# Tuning a nanobody against an acyl carrier protein

The starting design is a nanobody that rests its CDR3 loop on an acyl carrier protein from Enhygromyxa salina. Every structure and binding effect here is computed, and nothing has been measured.

Target: MHAHQAQTDPVALIEELTNMIAHKLDVRIDEADITPTVPLLEGGLLLDSMILFELITLIEQRYEVVFPSDGLNTENFANLTVLAGHVNGLIAAKAGQGGRG

Starting nanobody: QVQLQESGGGLVQAGGSLRLSCAASGNTSRVKLYGWYRQAPGKERELVASITSDGSTYYADSVKGRFTISRDNAKNTVYLQMNSLKPEDTAVYYCAASLLYSEREIPYIEIFMDYWGQGTQVTVSS

Modelled complex:
Amino acid sequence: MHAHQAQTDPVALIEELTNMIAHKLDVRIDEADITPTVPLLEGGLLLDSMILFELITLIEQRYEVVFPSDGLNTENFANLTVLAGHVNGLIAAKAGQGGRG
Amino acid sequence: QVQLQESGGGLVQAGGSLRLSCAASGNTSRVKLYGWYRQAPGKERELVASITSDGSTYYADSVKGRFTISRDNAKNTVYLQMNSLKPEDTAVYYCAASLLYSEREIPYIEIFMDYWGQGTQVTVSS
């Protein structure tokens, strides 16, 4: 119940994504270095393809969404602010078609 | 770290051939896939061909039958043999490498290419 309300809140979503990166992925990144605007890839956290794939899997499982192939791009994965916006869009699209699941 | 350096580009007449080379160095044992991409002026970068560590290959329809991707494991080098070249093959060609092996479609998506070369220009005159 309350987790669904927090999913549409961009601050709460960024915090959940931060937790995934800091604590659920096999990375050595301090949570303090994971800011809403730090680049996830080149010039920032340097998440590699295996970590990105795991992150995508965690997001899809947690929010019961599916990233379309054309949404898997450097623009949508630029930083957590952008990624959270995209994830919120996927959550909203699912709710509009049959409810959150 | 993996470093990729392309070579072999240049100017060639239509109908001609070129062979591109991509020399890989560093921790190459973890690479699961190499790919050749190209970007023509004003167009998005597109996959041309790829080869997995197990030797499986993929080709874009526009180059199938004309281009051949191969690798020499002893030299850590990936090649793109380009035959029957056309003016529409004019582009900057990039070598890329991925550490990810999963479903075939996912490893070919550009965001999953971990390493990129600087590119080599191929120009095909009519």
């Amino acid at each position: 119940m309350h987790a669904h309300q927090a999913q549409t809140d961009p601050v709460a979503l960024i915090e959940e994504l931060t937790n995934m990166i800091a604590h659920k992925l096999d990375v050595r990144i301090d949570e303090a270095d994971i800011t809403p605007t730090v680049p996830l890839l080149e010039g920032g956290l340097l998440l590699d393809s295996m970590i990105l794939f795991e992150l995508i899997t965690l997001i899809e499982q947690r929010y019961e969404v599916v990233f379309p192939s054309d949404g898997l791009n450097t623009e949508n994965f630029a930083n957590l602010t952008v990624l959270a916006g995209h994830v919120n869009g996927l959550i909203a699209a699912k709710a509009g078609q049959g409810g959150r699941g | 770290q993996v470093q990729l350096q392309e070579s072999g580009g240049g100017l060639v007449q239509a109908g001609g051939s070129l062979r591109l080379s991509c020399a890989a160095s560093g921790n190459t044992s973890r690479v699961k896939l190499y790919g050749w991409y190209r970007q023509a002026p004003g167009k998005e970068r597109e996959l041309v061909a790829s080869i997995t560590s197990d030797g499986s290959t993929y080709y874009a329809d526009s180059v199938k039958g004309r281009f051949t991707i191969s690798r020499d494991n002893a030299k850590n080098t990936v090649y793109l043999q380009m035959n029957s070249l056309k003016p529409e093959d004019t582009a900057v060609y990039y070598c890329a490498a991925s550490l990810l092996y999963s479903e075939r479609e996912i490893p070919y998506i550009e965001i999953f290419m971990d390493y990129w070369g600087q590119g080599t220009q191929v120009t095909v005159s009519s």

Numbering runs sequentially along each chain, without an antibody scheme. The binder's L99, L100, I106 and F112 cover a mostly hydrophobic helical face made of the target's S49, M50, L52, F53 and I56. Its I109 and I111 lean on the target's L72, with I111 also reaching N73, T74 and F77. Binder D114 hydrogen-bonds to target S49, close to the like-charged D48, and binder E105 to target S69.

Each variant is built on the best design so far, the template. Mutations are always in the binder, and in CDR3 unless noted.

## 1. Should I to L at position 106 with F to S at position 112 count as a gain-of-binding variant?

No, it is predicted to lose heavily, with no reliable pose. In the template, I106 touches the target's F53, and F112 covers S49, L52, F53 and I56. Serine is probably too small and polar for that patch, though the leucine may contribute.

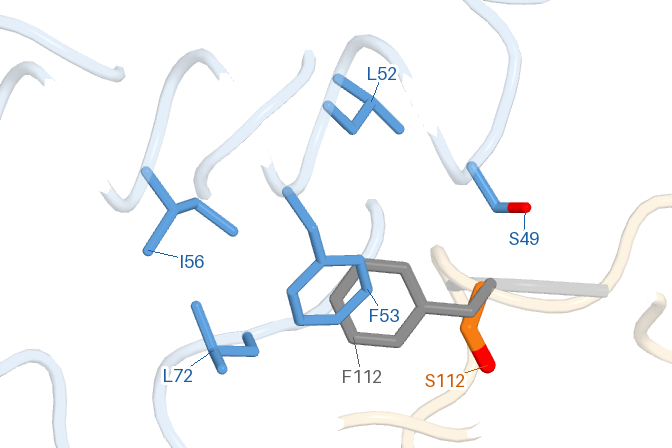
F to S at position 112 beside target L52, F53 and I56, with the old side chain gray, the new one orange and target residues blue. Dashes in these pictures mark polar contacts in a single prediction; only those that persist from model to model count as bonds in the text.

## 2. Would P to V at position 107, I to A at 109 and M to F at 113 change binding?

Yes, predicted binding is stronger. V107 lies against the target's F53, where proline made no lasting contact, and A109 keeps the contact with L72. Position 113 stays off the target. The binder's S102 and R104 also reach F53, and R104 forms a salt bridge with target E60, suggesting that the loop has resettled. All three mutations enter the template.

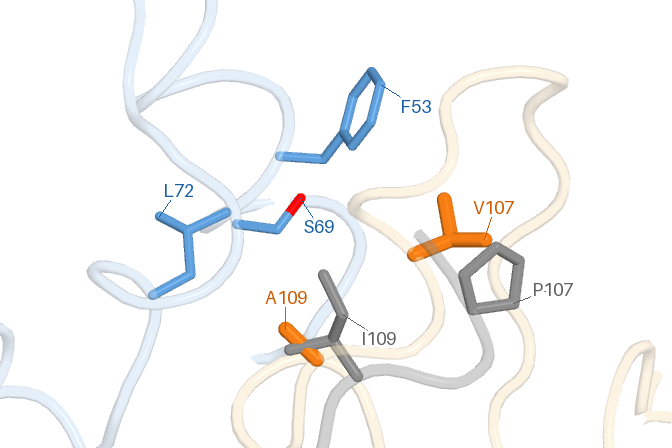
I to A at position 109 and P to V at 107, near target F53 and L72.

## 3. Tighter or looser after L to Y at position 100 and I to R at 111?

Much looser, by prediction, and the complex has no dependable pose. L100 had lain on the target's M50 and F53, and I111 among L52, L72, N73, T74 and F77. A charge in that largely greasy pocket is a likely cost, as is extra bulk at 100.

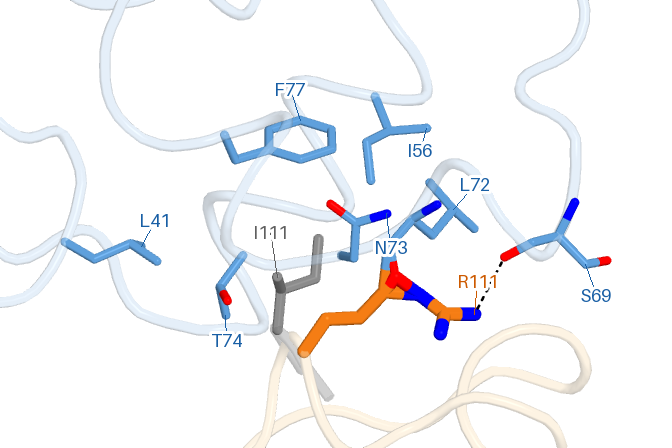
I to R at position 111, among target L41, L72 and F77.

## 4. Do Y to R at position 58 and F to M at 112 sacrifice binding strength?

No, predicted strength improves, and both mutations are kept. Position 58, in CDR2, has no steady target contact either way. M112 holds the target's S49 and F53 but gives up phenylalanine's contacts with L52, I56 and L72, while binder I106 gains I56. Flexible methionine may leave its neighbor more room, though the arginine's share is unknown.

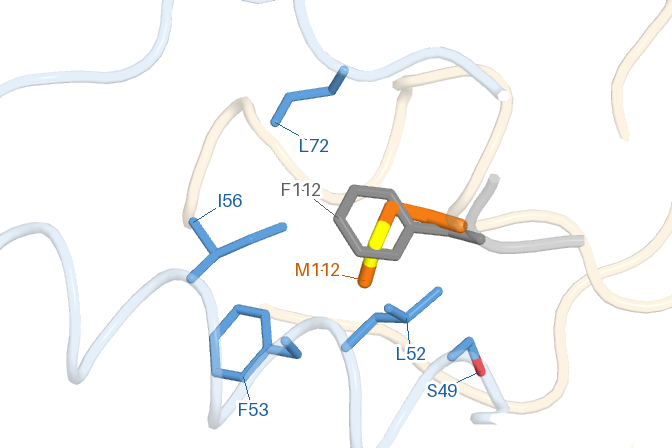
F to M at position 112, beside target S49, F53 and I56.

## 5. Is V to F at position 107 with I to Y at 111 a gain-of-binding variant?

No, the computed loss is large, and the binder cannot be placed with confidence. V107 had sat on the target's F53 and I111 in the pocket between L52, L72 and F77. Aromatic rings may overfill either site.

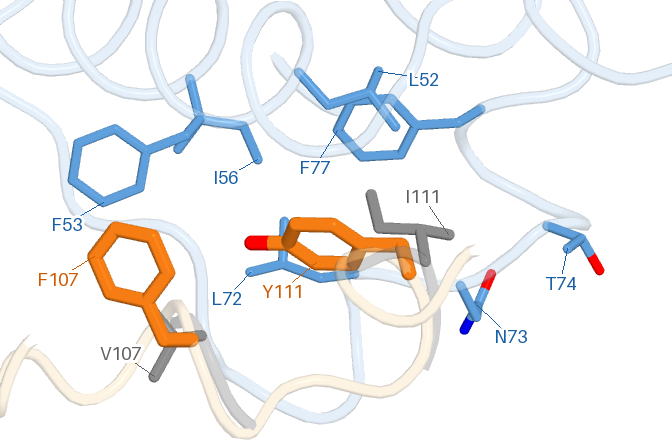
I to Y at position 111 and V to F at 107, laid onto the template's pose near target F53, L72 and F77.

## 6. Would L to P at position 99, S to K at 102 and D to L at 114 alter binding?

Yes, it is modelled as far weaker. P99 only grazes the target's S49, as leucine did, and K102 still touches F53. The clearest difference is at 114, where leucine cannot replace aspartate's hydrogen bonds to the side chain and backbone of S49. A new contact between binder M112 and target L52 does not rescue the variant.

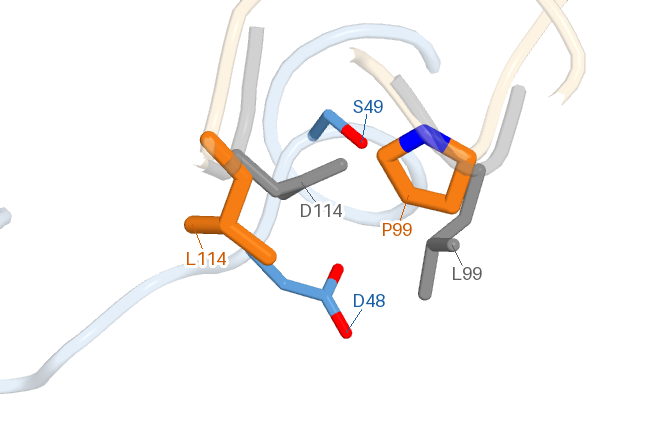
D to L at position 114 and L to P at 99, beside target D48 and S49.

## 7. Tighter or looser after R to M at position 104 and D to S at 114?

Far looser is the prediction, with no trustworthy pose. Methionine cannot form R104's salt bridge to the target's E60, and serine may be too short to grip S49 as D114 does. Polar anchors at both ends of the helical face are changed at once.

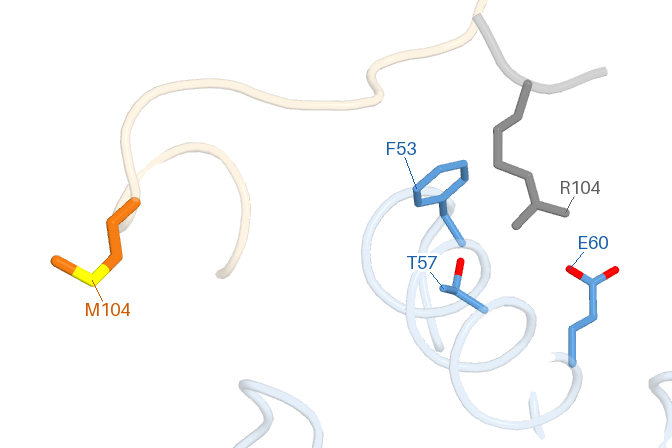
R to M at position 104, laid onto the template's pose near target F53 and E60.

## 8. Do L to T at position 99, I to V at 111 and D to V at 114 sacrifice strength?

Yes, a great deal of predicted strength goes. T99 gains hydrogen bonds to the target's S49, but V114 loses them. V111 makes a backbone hydrogen bond with L72 while letting go of L52 and T74. The pose shifts, pulling binder S102 and V107 off F53 and breaking R104's salt bridge. New hydrogen bonds need not mean a better fit.

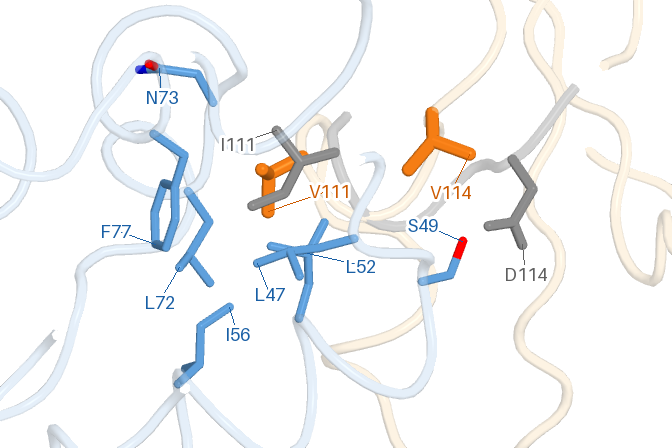
I to V at position 111 and D to V at 114, near target S49, L72 and F77.

## 9. Should V to P at position 107 with M to F at 112 be considered a gain of binding?

No, restoring these starting residues brings a steep predicted loss. P107 leaves the target's F53 and merely brushes L72. F112 reaches I56 and L72 but drops F53, and binder I106 loses its hold on all three. The ring may be competing with I106 for space.

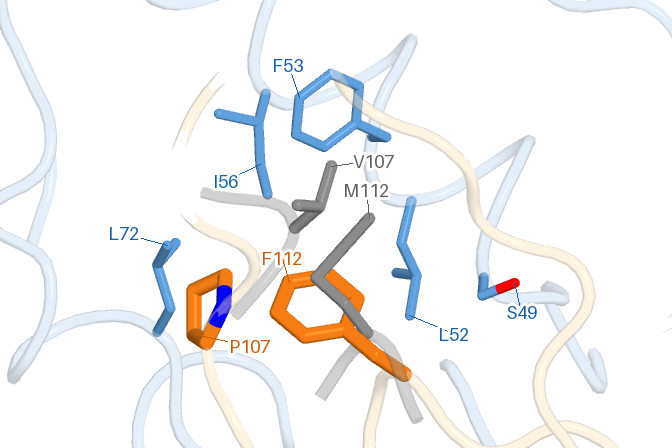
M to F at position 112 and V to P at 107, near target F53, I56 and L72.

## 10. Would R to Q at position 104 and M to L at 112 leave binding any different?

Yes, it is expected to be much weaker. L112 keeps the target's S49 and F53 and adds L52. Neutral Q104, however, has no salt bridge to E60 and hardly meets F53, and binder V107 slips off that ring too. The lost arginine is the likelier cause, though it is not tested alone.

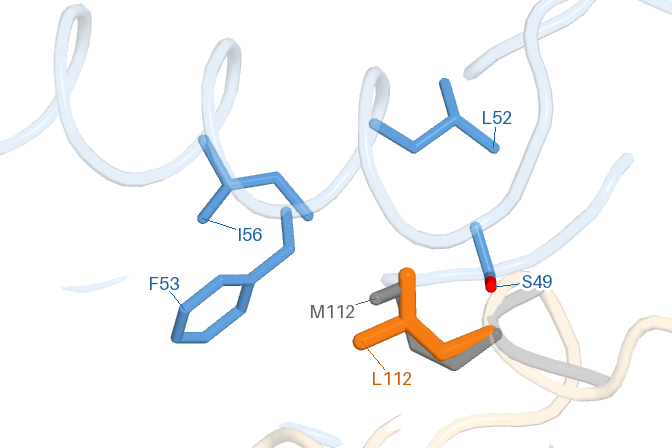
M to L at position 112, against target S49, L52 and F53.

## 11. Tighter or looser after L to F at position 100 and V to P at 107?

Looser by a wide predicted margin. F100 touches the same target residues as leucine: S49, M50 and F53. P107 loses valine's contact with F53, as in variant 9, which again suggests that this contact matters.

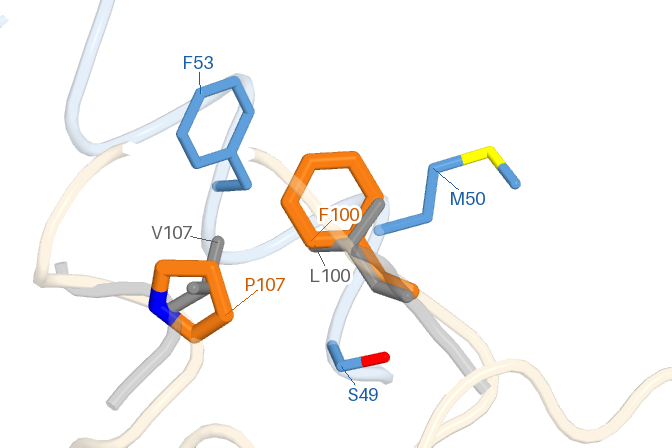
L to F at position 100 and V to P at 107, near target S49, M50 and F53.

## 12. Do L to V at position 100 and I to L at 111 sacrifice strength?

No, computed strength improves, and this becomes the template. V100 retains the target's S49 and F53, while binder L99 takes over M50. L111 keeps isoleucine's contacts and also reaches target L41. Leucine branches farther from the backbone, which may suit this pocket, but the gain belongs to the pair.

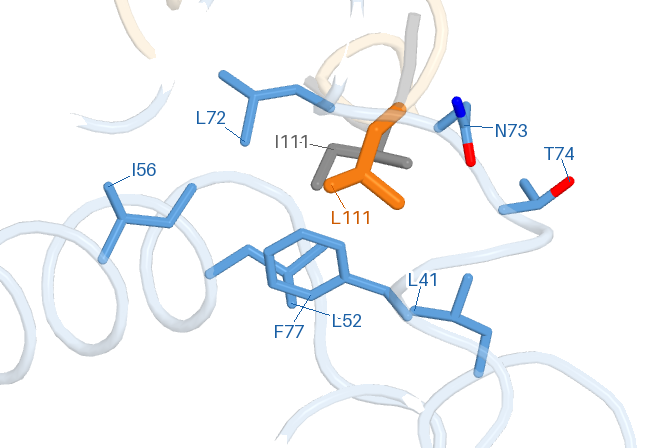
I to L at position 111, among target L41, L52, L72 and F77.

## 13. Is V to F at position 100, with I to D at 106 and M to F at 112, a gain-of-binding variant?

No, predicted binding falls sharply. Both phenylalanines touch more of the target, but D106 keeps only L72, losing F53 and I56, a hydrophobic surface ill suited to a carboxylate. Elsewhere the binder's L99, V107 and L111 lose M50, F53 and L41, respectively.

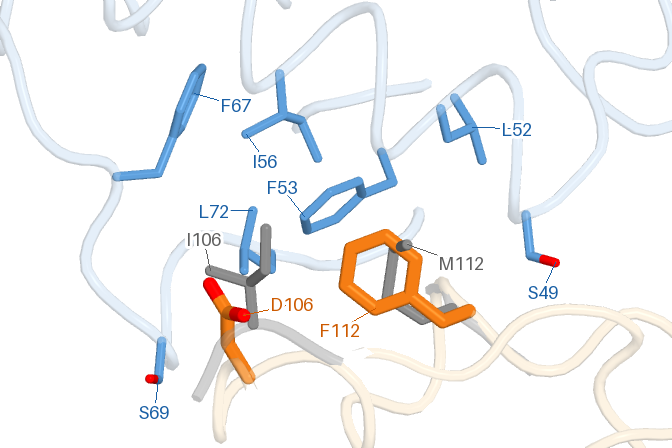
M to F at position 112 and I to D at 106, near target F53, I56 and L72.

## 14. Would V to F at position 100 and A to P at 109 change binding?

Yes, it is predicted to be far weaker, and no convincing pose emerges. V100 had rested on the target's S49 and F53, and A109 on L72. The ring may crowd the helix, or proline may distort the binder's loop.

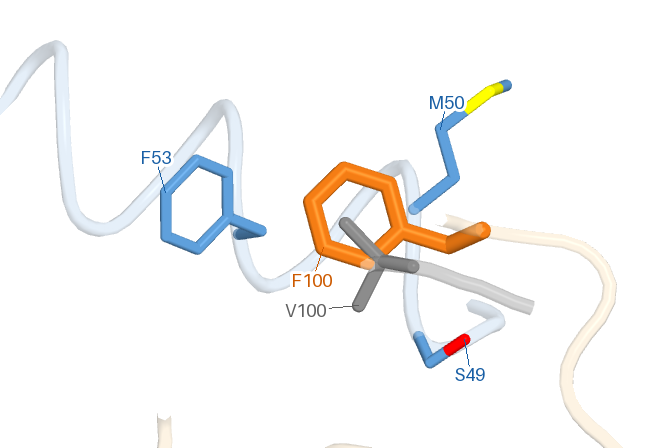
V to F at position 100, beside target S49, M50 and F53.

## 15. Tighter or looser after E to V at position 105, L to W at 111 and M to T at 112?

Much looser in the model, with the pose left uncertain. E105 had only skimmed the target's S69, so the other mutations are likelier causes. Tryptophan probably exceeds the pocket lined by L41, L72 and F77, and threonine may fall short of methionine's reach to F53.

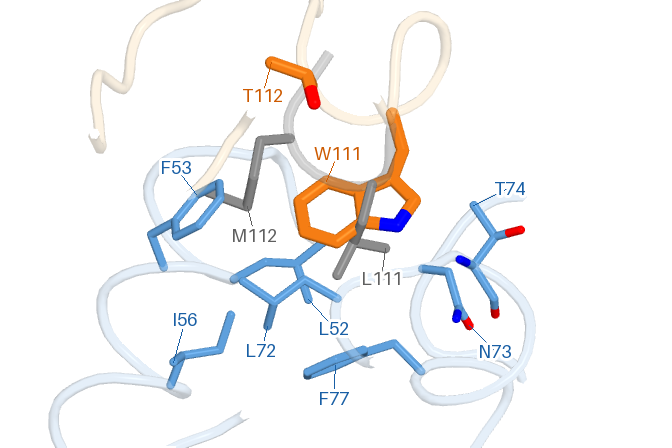
L to W at position 111 and M to T at 112, near target F53, L72 and F77.

## 16. Do S to D at position 98, R to D at 104 and D to S at 114 sacrifice strength?

Yes, the predicted sacrifice is large. D98 gains a hydrogen bond to the target's S49, but S114 scarcely touches that residue. D104 loses the salt bridge and presumably repels E60. The pose moves, and binder L99, V100 and L111 part from M50, F53 and L41, respectively.

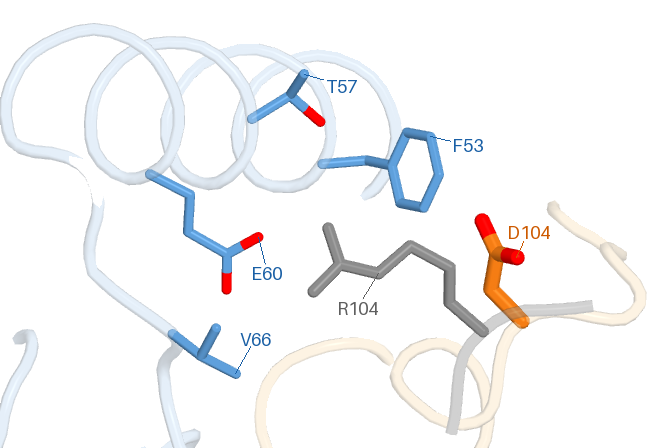
R to D at position 104, near target F53, T57 and E60.

## What this target wants

The best design is variant 12, which also carries the mutations of variants 2 and 4. Its modelled interface is confident, and it is predicted to bind far better than the start.

Final nanobody: QVQLQESGGGLVQAGGSLRLSCAASGNTSRVKLYGWYRQAPGKERELVASITSDGSTRYADSVKGRFTISRDNAKNTVYLQMNSLKPEDTAVYYCAASLVYSEREIVYAELMFDYWGQGTQVTVSS

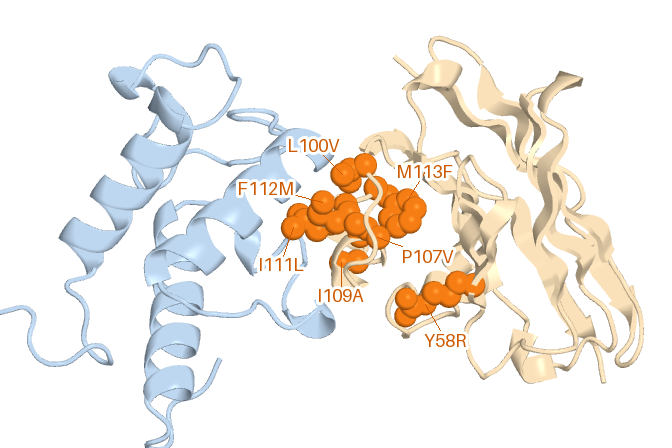
The final complex, with the target pale blue, the binder pale orange and side chains that differ from the start as orange spheres.

The predictions favor modest, nonaromatic hydrophobic side chains around the target's F53: the binder's V100, I106, V107 and M112. They favor leucine at 111 for the pocket formed by target L41, L52, L72 and F77, with L99 on M50 and a small A109 on L72. Polar anchors flank this core, with binder R104 paired with target E60 and binder D114 hydrogen-bonded to target S49.

The changes to avoid are replacing either anchor, putting aromatics at 100 or 111, adding charge at 106 or 111, and returning to proline at 107 or phenylalanine at 112. Because every variant combines mutations, these preferences are inferred from patterns, and no single mutation's effect is established.